# Designing a minibinder against a Pcc1-like subunit

An exposed β-strand beside a helix poses two chemical problems at once. The strand edge offers backbone groups that need well-aligned hydrogen-bond partners, while the helix mixes nonpolar side chains, which favor burial, with charged ones, which are costly to remove from water. Such a site was presented by the target here, the Pcc1-like subunit of the KEOPS complex from Methanothermococcus.

Target sequence: MGGIPFNSNNTYKYNFSLEIDCSSNKEANILYNSILLEHLNTQIKSKGIMDIKENKIHIKVFANDLSILKASLYSYLRWIKVAESIYKLTL

Starting minibinder, 64 residues: SVFLVIKDPDDPNNYIEAELKDDGTVVITKGVDIDDEIYRAIDRVLDRAYANGDPVTVIVKLPQ

This is the structural model for those sequences.
């Protein structure tokens, strides 16, 4: 039984939840894979959890610095817009 | 609820509509290319939410 020893809620002062409500499961999967690398890059300065269910992507981010938390949110929003734009070109 | 419309003064077709709910939720309902303006709106909502101790949920609904 492997668990991550991270007690994220007790360690971090700030958090947000981000939900991306895609038009389809296909769009959700494409966006999920498109932003995954950038999501992993945020694990250096903050902690993020990302998953996908049907047509929705759920992200939760934790940080101790509000500026770092905000920067993370803005980065996800930028990545989502880029990924959506690329997806729209493939239709 | 607070409804936010952020318009690019240089392009009338470039605007964002968002709903900033009382519980701190921001729902982006329309956007073309106003990244800086929507970031400023979100920044104000986040500052207010954390000053009040409110939970923050952001919902992005992608258009078809």
């Amino acid at each position: 039984m492997g668990g991550i020893p991270f007690n994220s809620n007790n360690t971090y002062k700030y958090n947000f939840s981000l939900e991306i409500d895609c038009s389809s499961n296909k769009e959700a999967n494409i966006l999920y894979n498109s932003i995954l690398l950038e999501h992993l890059n945020t694990q250096i300065k903050s902690k993020g959890i990302m998953d996908i269910k049907e047509n929705k992507i759920h992200i939760k981010v934790f940080a101790n610095d509000l500026s770092i938390l905000k920067a993370s949110l803005y980065s996800y929003l930028r990545w989502i817009k880029v990924a959506e734009s690329i997806y729209k070109l493939t239709l | 609820s607070v409804f936010l419309v952020i318009k690019d003064p240089d392009d009338p077709n470039n605007y964002i509509e968002a709903e900033l709910k009382d519980d701190g939720t921001v729902v982006i309902t329309k956007g073309v290319d106003i990244d800086d303006e929507i970031y400023r709106a979100i920044d104000r909502v986040l500052d207010r939410a954390y000053a009040n101790g409110d939970p923050v949920t952001v919902i992005v609904k992608l258009p078809q």

Every structure described, and every gain, loss or lack of change in binding, was estimated by computation rather than measured.

In the starting complex, the binder's fourth strand ran along the target's strand edge, with V56, V58 and V60 forming backbone hydrogen bonds to target S17, E19 and D21. Just beyond it, binder L62 rested against target I20, C22 and E84. The binder's helix covered target K70 and Y74, and its Y50 reached target Y14, L66 and L69. Each candidate was made from the running best and compared with it.

## Candidate 1: K7R

Carrying K7R, the binder was predicted to attach to the target about as firmly as before. Position 7, in the binder's first strand, made no steady target contact as either lysine or arginine, and the exchange preserved its positive charge. The starting design remained the running best.

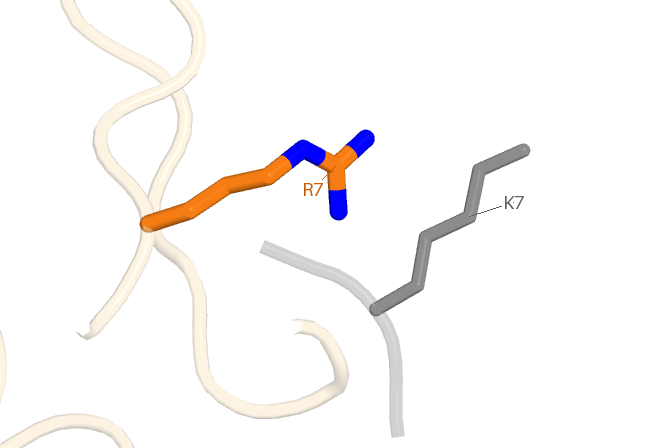
K7R is shown with the old binder laid onto the new pose, the old side chain gray and the new one orange; target residues, blue in close-ups, are too distant to appear here. The close-ups each come from a single predicted structure, whose polar contacts are dashed; only those that persist from model to model count as bonds in the text.

## Candidate 2: D54N

D54N greatly improved predicted binding. Neither aspartate nor asparagine at this binder loop position touched the target consistently, although binder V60 gained packing against target I80. Removing a negative charge may have favored the loop conformation leading into the fourth strand, but the contacts did not establish a cause. D54N was carried forward.

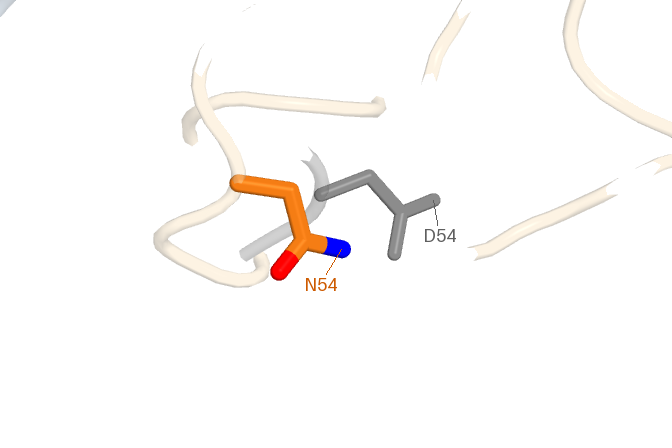
D54N is shown in close-up, with no target residue near enough to be drawn.

## Candidate 3: P55F

With P55F engineered into the binder, the target was predicted to find it a far looser partner. The loop proline had lain against target N15. Phenylalanine reached both N15 and S17, but binder V60 lost its contact with target I80. Proline restricts the backbone, and that restraint at the entrance to the strand may have been worth more than the added surface. The substitution was discarded.

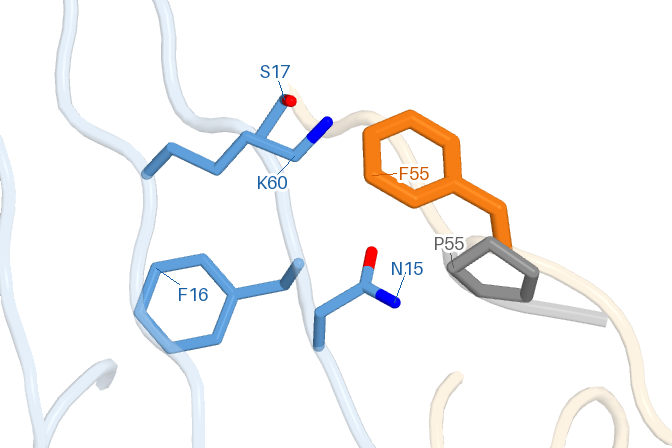
P55F is shown with target N15, F16, S17 and K60.

## Candidate 4: V60N and L62Y

Predicted affinity with V60N and L62Y was severely compromised. In the running best, binder V60 had paired with the target strand and touched I80, while binder L62 had nestled among target I20, C22, E27, L31 and E84. The candidate could not be placed reliably on the target, so its new contacts were unknown. A polar amide near nonpolar residues, a bulky ring in a confined space, or both could have been responsible. Neither substitution was kept.

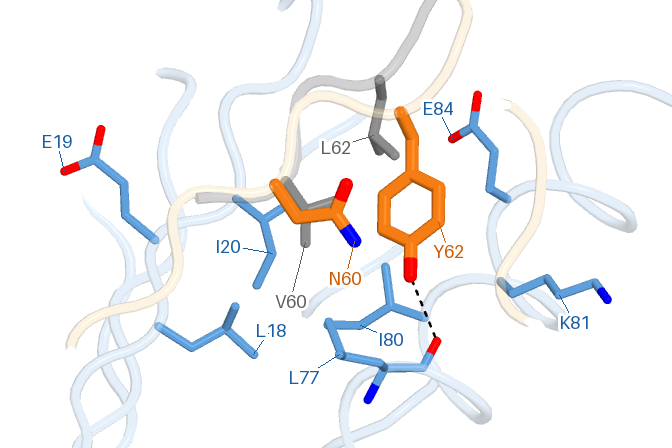
V60N and L62Y are shown with target L18, E19, I20, L77, I80, K81 and E84.

## Candidate 5: K7R and L20P

Where K7R and L20P were made together, computed affinity climbed. Binder position 7 again lacked a steady contact, and proline at position 20, in the second strand, gave up the leucine's packing against target K81. Elsewhere, binder K30 now met target L77, and binder V32 met target K81 and E84.

Proline lacks a backbone NH and can reshape a strand, which may have brought neighboring segments toward the target helix. The earlier neutrality of K7R pointed to L20P as the likelier cause, though L20P was not tested alone. Both joined D54N in the running best.

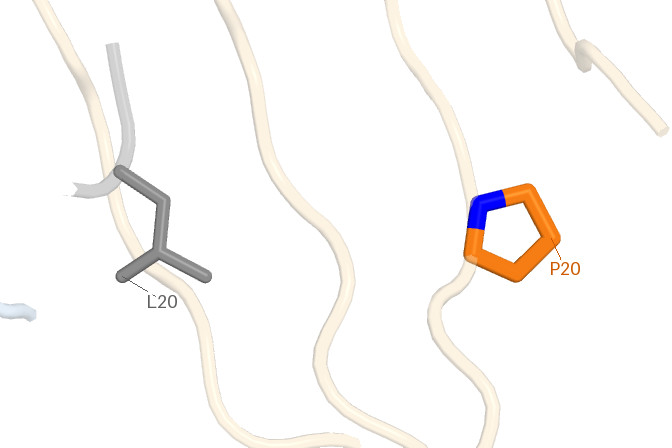
L20P is shown with the old binder laid onto the new pose and no target residue within drawing range.

## Candidate 6: Y39K

Carrying Y39K, the binder was expected to attach far less firmly. Tyrosine on the binder helix had leaned against target Y74. Lysine still did so and added a hydrogen bond involving the backbone, but binder V32 lost target E84 and binder L62 lost target E27. A flexible cation was probably a poor replacement for a largely nonpolar side chain, especially near target R78. The running best was unchanged.

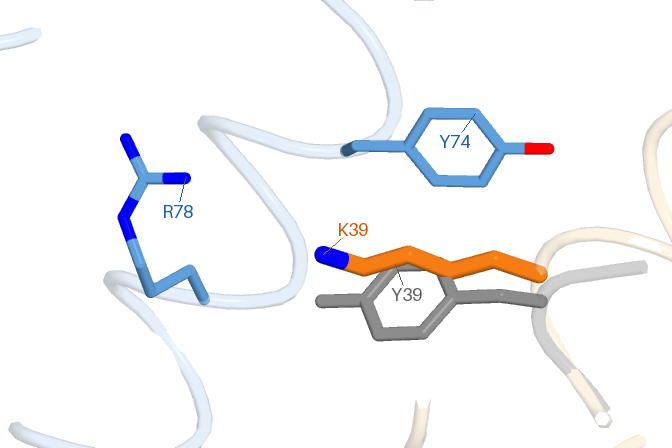
Y39K is shown with target Y74 and R78.

## Candidate 7: D33P

D33P sharply weakened modelled binding. The aspartate in this binder loop had formed a salt bridge with target K81, whereas proline made no lasting contact. Binder I34 gained a backbone hydrogen bond to K81, but binder K30 and V32 lost their packing on the target helix. Both the missing charge and an altered loop shape may have contributed. D33 was retained.

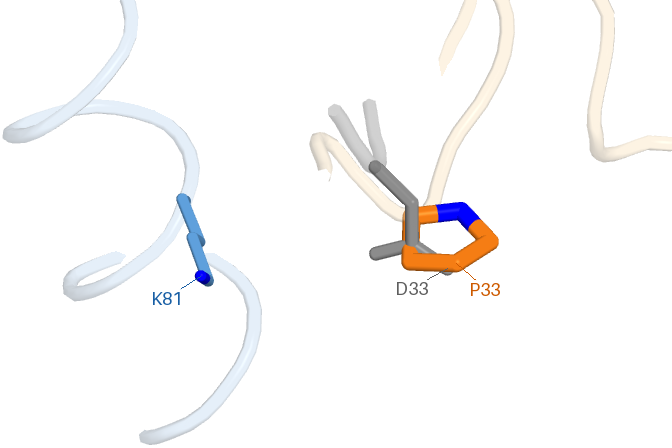
D33P is shown with target K81.

## Candidate 8: I6T and V60I

Once I6T and V60I were introduced, the binder became a much looser partner in the prediction. Binder position 6 had no steady target contact before or after. Binder I60 kept the backbone bonds to target E19 and D21 and added packing against target I20 and L77, so lost contacts did not explain the result. Threonine might have destabilized the binder's first strand, or isoleucine might have crowded the interface. The pair was dropped.

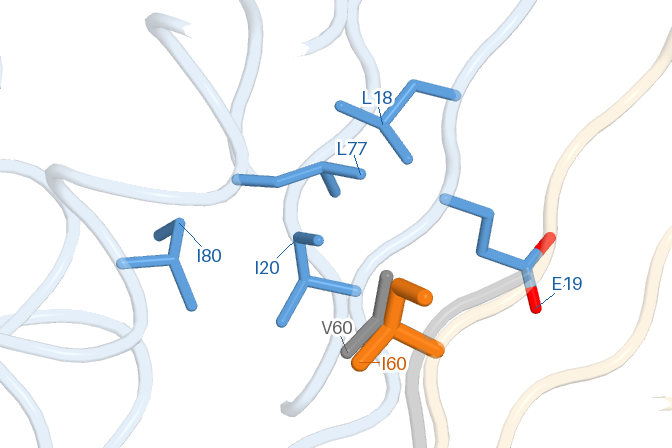
V60I is shown with target L18, E19, I20, L77 and I80.

## Candidate 9: S1G and K30V

Computed affinity with S1G and K30V was essentially unaltered. The binder's first residue engaged the target in neither form. In the third strand, V30 only grazed target L77, against which lysine had packed, and binder I42 lost its packing on target Y74. These contacts could apparently loosen at little cost. The running best stood.

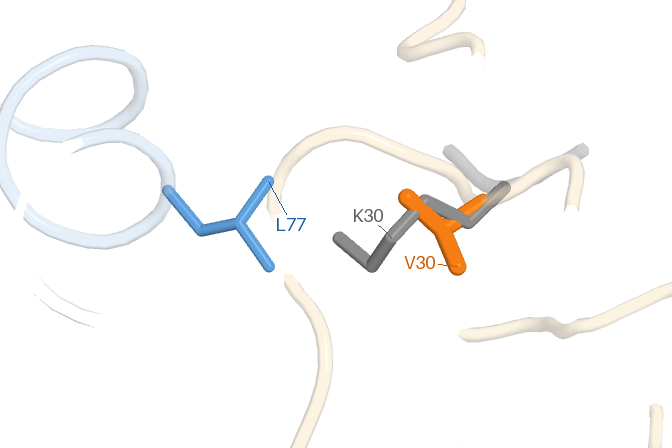
K30V is shown with target L77.

## Candidate 10: L62G

Where L62G was made, predicted affinity fell. Glycine preserved the backbone hydrogen bond to target D21 but lost the leucine's packing against target I20, D21, C22, E27 and E84. Binder P63 gained contact with target K88, while binder V32 parted from target K81. Backbone pairing alone seemed unable to replace a side chain that bridged the target's strand and helices. L62 was retained.

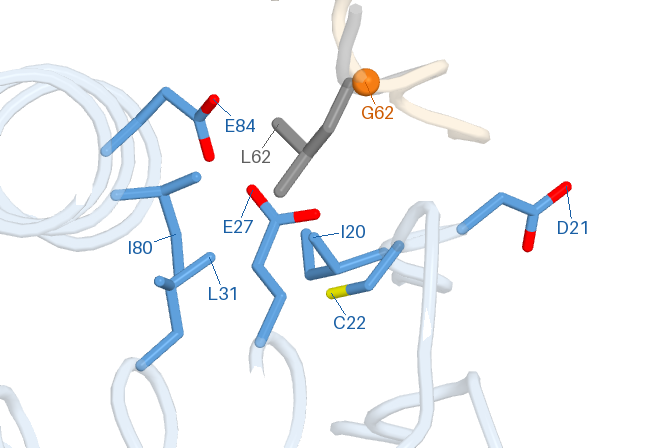
L62G is shown with target I20, D21, C22, E27, L31, I80 and E84.

## Candidate 11: L46A and V60A

Carrying L46A and V60A, the binder was predicted to hold the target much less firmly. On the binder helix, A46 no longer reached target K70 as leucine had, while A60 maintained the strand pairing. Binder L62 gained target I80 but lost E27, and binder V32 lost target E84. Both substitutions removed nonpolar bulk and may have left the interface or the binder core underpacked, though their effects could not be separated. Neither was kept.

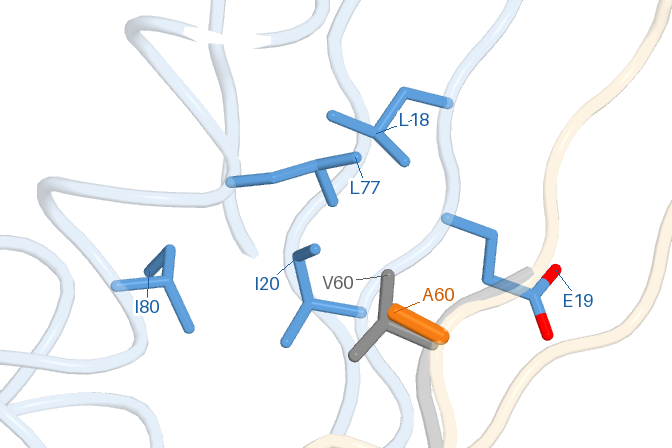
V60A is shown with target L18, E19, I20, L77 and I80.

## Candidate 12: I34T and I59L

Together, I34T and I59L greatly weakened predicted binding. Binder loop residue I34 had rested on target L77, but threonine merely brushed target R78. In the binder's fourth strand, L59 packed against target E19, where isoleucine had only skimmed E19 and D21. Binder K30 and V32 also lost their hold on the target helix. The resemblance to D33P suggested a disturbed loop, although a cost from I59L could not be excluded. Both were discarded.

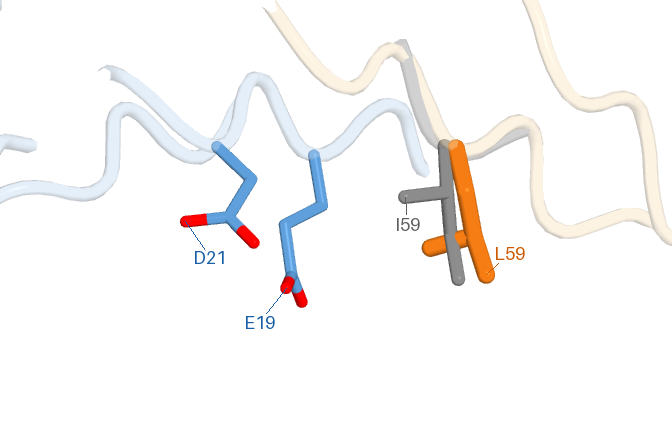
I59L is shown with target E19 and D21.

## Candidate 13: L46I

With L46I built in, the binder was modelled as a looser partner. Either side chain contacted target K70, but binder V56, L62 and P63 lost contact with target F16, E27 and E84, respectively. Isoleucine branches closer to the backbone than leucine and suits a helix less well, so it may have shifted the packing between the binder's helix and strand. L46 was retained.

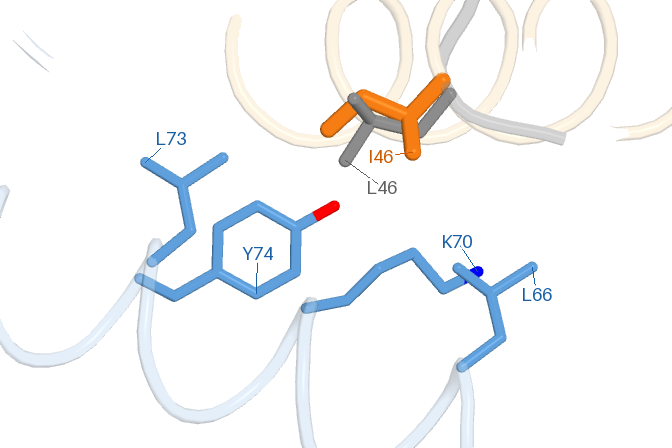
L46I is shown with target L66, K70, L73 and Y74.

## Candidate 14: K30M

Expected affinity with K30M was about the same. Methionine lay against target L77 as lysine had, suggesting that this contact used the lysine's hydrocarbon stem and did not need its charge. Binder L62 gained target L31, while binder V32 lost target E84 and binder K61 lost its packing and salt bridge with target D21. The running best did not change.

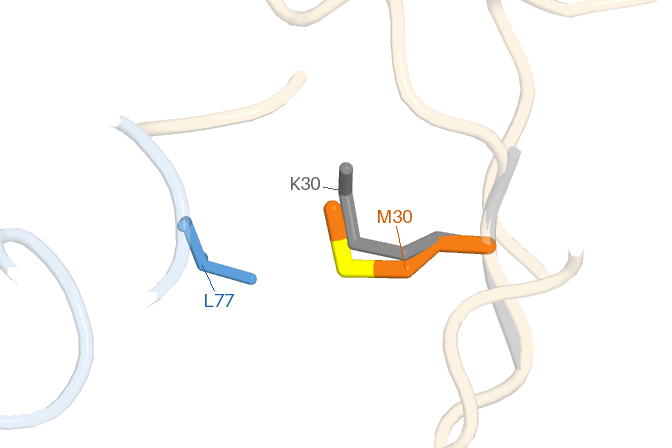
K30M is shown with target L77.

## Candidate 15: I42V and T57I

Where I42V and T57I were made, modelled affinity was preserved. On the binder helix, the shorter V42 traded packing on target Y74 for glancing contact with L73 and Y74. Binder strand position 57 remained at the fringe of target S17. The interface appeared to tolerate these modest changes, but neither was carried forward.

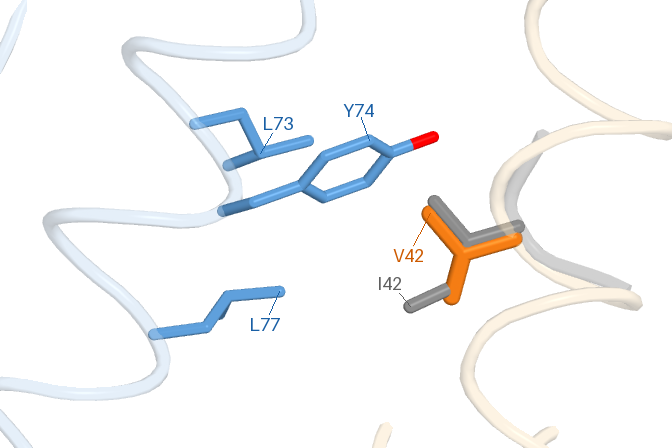
I42V is shown with target L73, Y74 and L77.

## Candidate 16: Y39L and K61T

Carrying Y39L and K61T, the binder was predicted to attach with roughly equal firmness. Leucine maintained the packing against target Y74. Set beside Y39K, this suggested that binder position 39 needed nonpolar surface more than an aromatic ring. Binder T61 lost the salt bridge to target D21 and scarcely reached that residue, while binder P63 and Q64 gained backbone hydrogen bonds to target K88, possibly in compensation. The pair was not adopted.

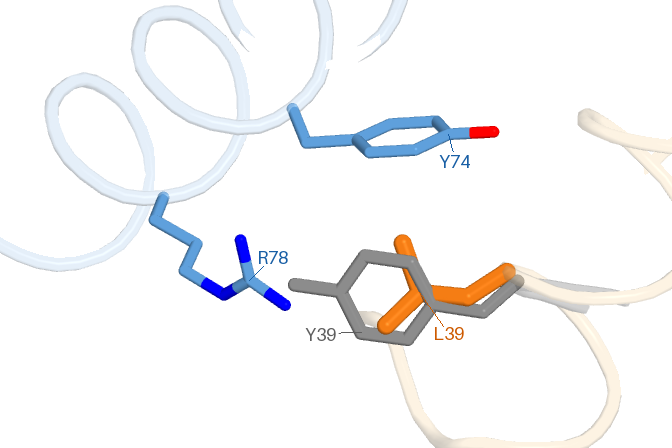
Y39L is shown with target Y74 and R78.

## Candidate 17: D33E

D33E had no appreciable effect on predicted binding. Glutamate preserved the binder loop's salt bridge to target K81 despite its extra methylene group. Together with D33P, this was consistent with a position that suited a carboxylate of either length. The running best kept D33.

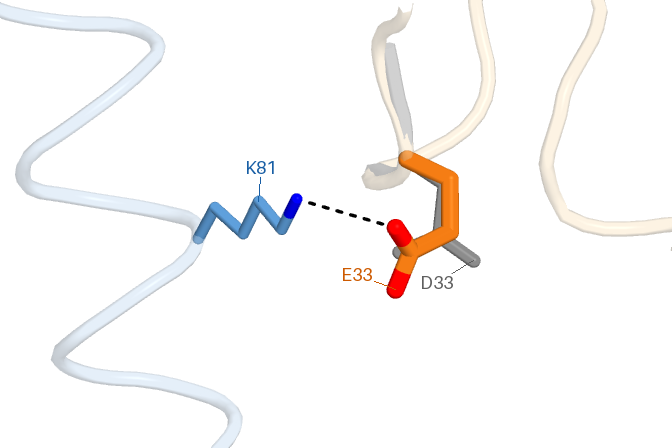
D33E is shown with target K81.

## The design with K7R, L20P and D54N

Candidate 5 was the best design overall, and it was predicted to bind far better than the starting design, with a confidently modelled interface.

Final sequence: SVFLVIRDPDDPNNYIEAEPKDDGTVVITKGVDIDDEIYRAIDRVLDRAYANGNPVTVIVKLPQ

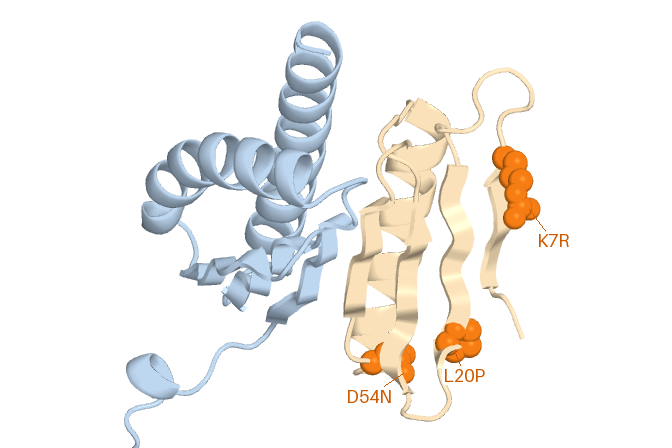
The final complex is shown with the target pale blue, the binder pale orange, and the side chains changed by K7R, L20P and D54N as orange spheres.

## What this target asks of a binder

The predictions favored a binder strand, running through V56, V58 and V60, paired with the backbone of target S17 to D21 and followed by a leucine at 62 to bridge strand and helices. Valine was the safest choice at 60, although every unfavorable replacement there came with a second substitution. Ahead of the strand, asparagine was strongly preferred to aspartate at 54, and proline to phenylalanine at 55.

On the binder helix, the favored arrangement placed L46 and the acidic D43 and D47 against target K70, with tyrosine or leucine at 39 against target Y74. Binder Y50 covered target Y14, L66 and L69, but like D43, D47, V56 and V58 it was never varied. The binder segment from 30 to 34, whose packing increased when L20P and K7R were added, did best with hydrocarbon against target L77 and a carboxylate at 33 for target K81.

Binder positions 1, 7, 30, 42, 57 and 61 tolerated the substitutions tried. The predictions argued against lysine at 39, proline at 33, isoleucine at 46 and glycine at 62. Less certainly, because they were tried only in pairs, they also argued against threonine at 6 or 34, alanine at 46, leucine at 59 and tyrosine at 62.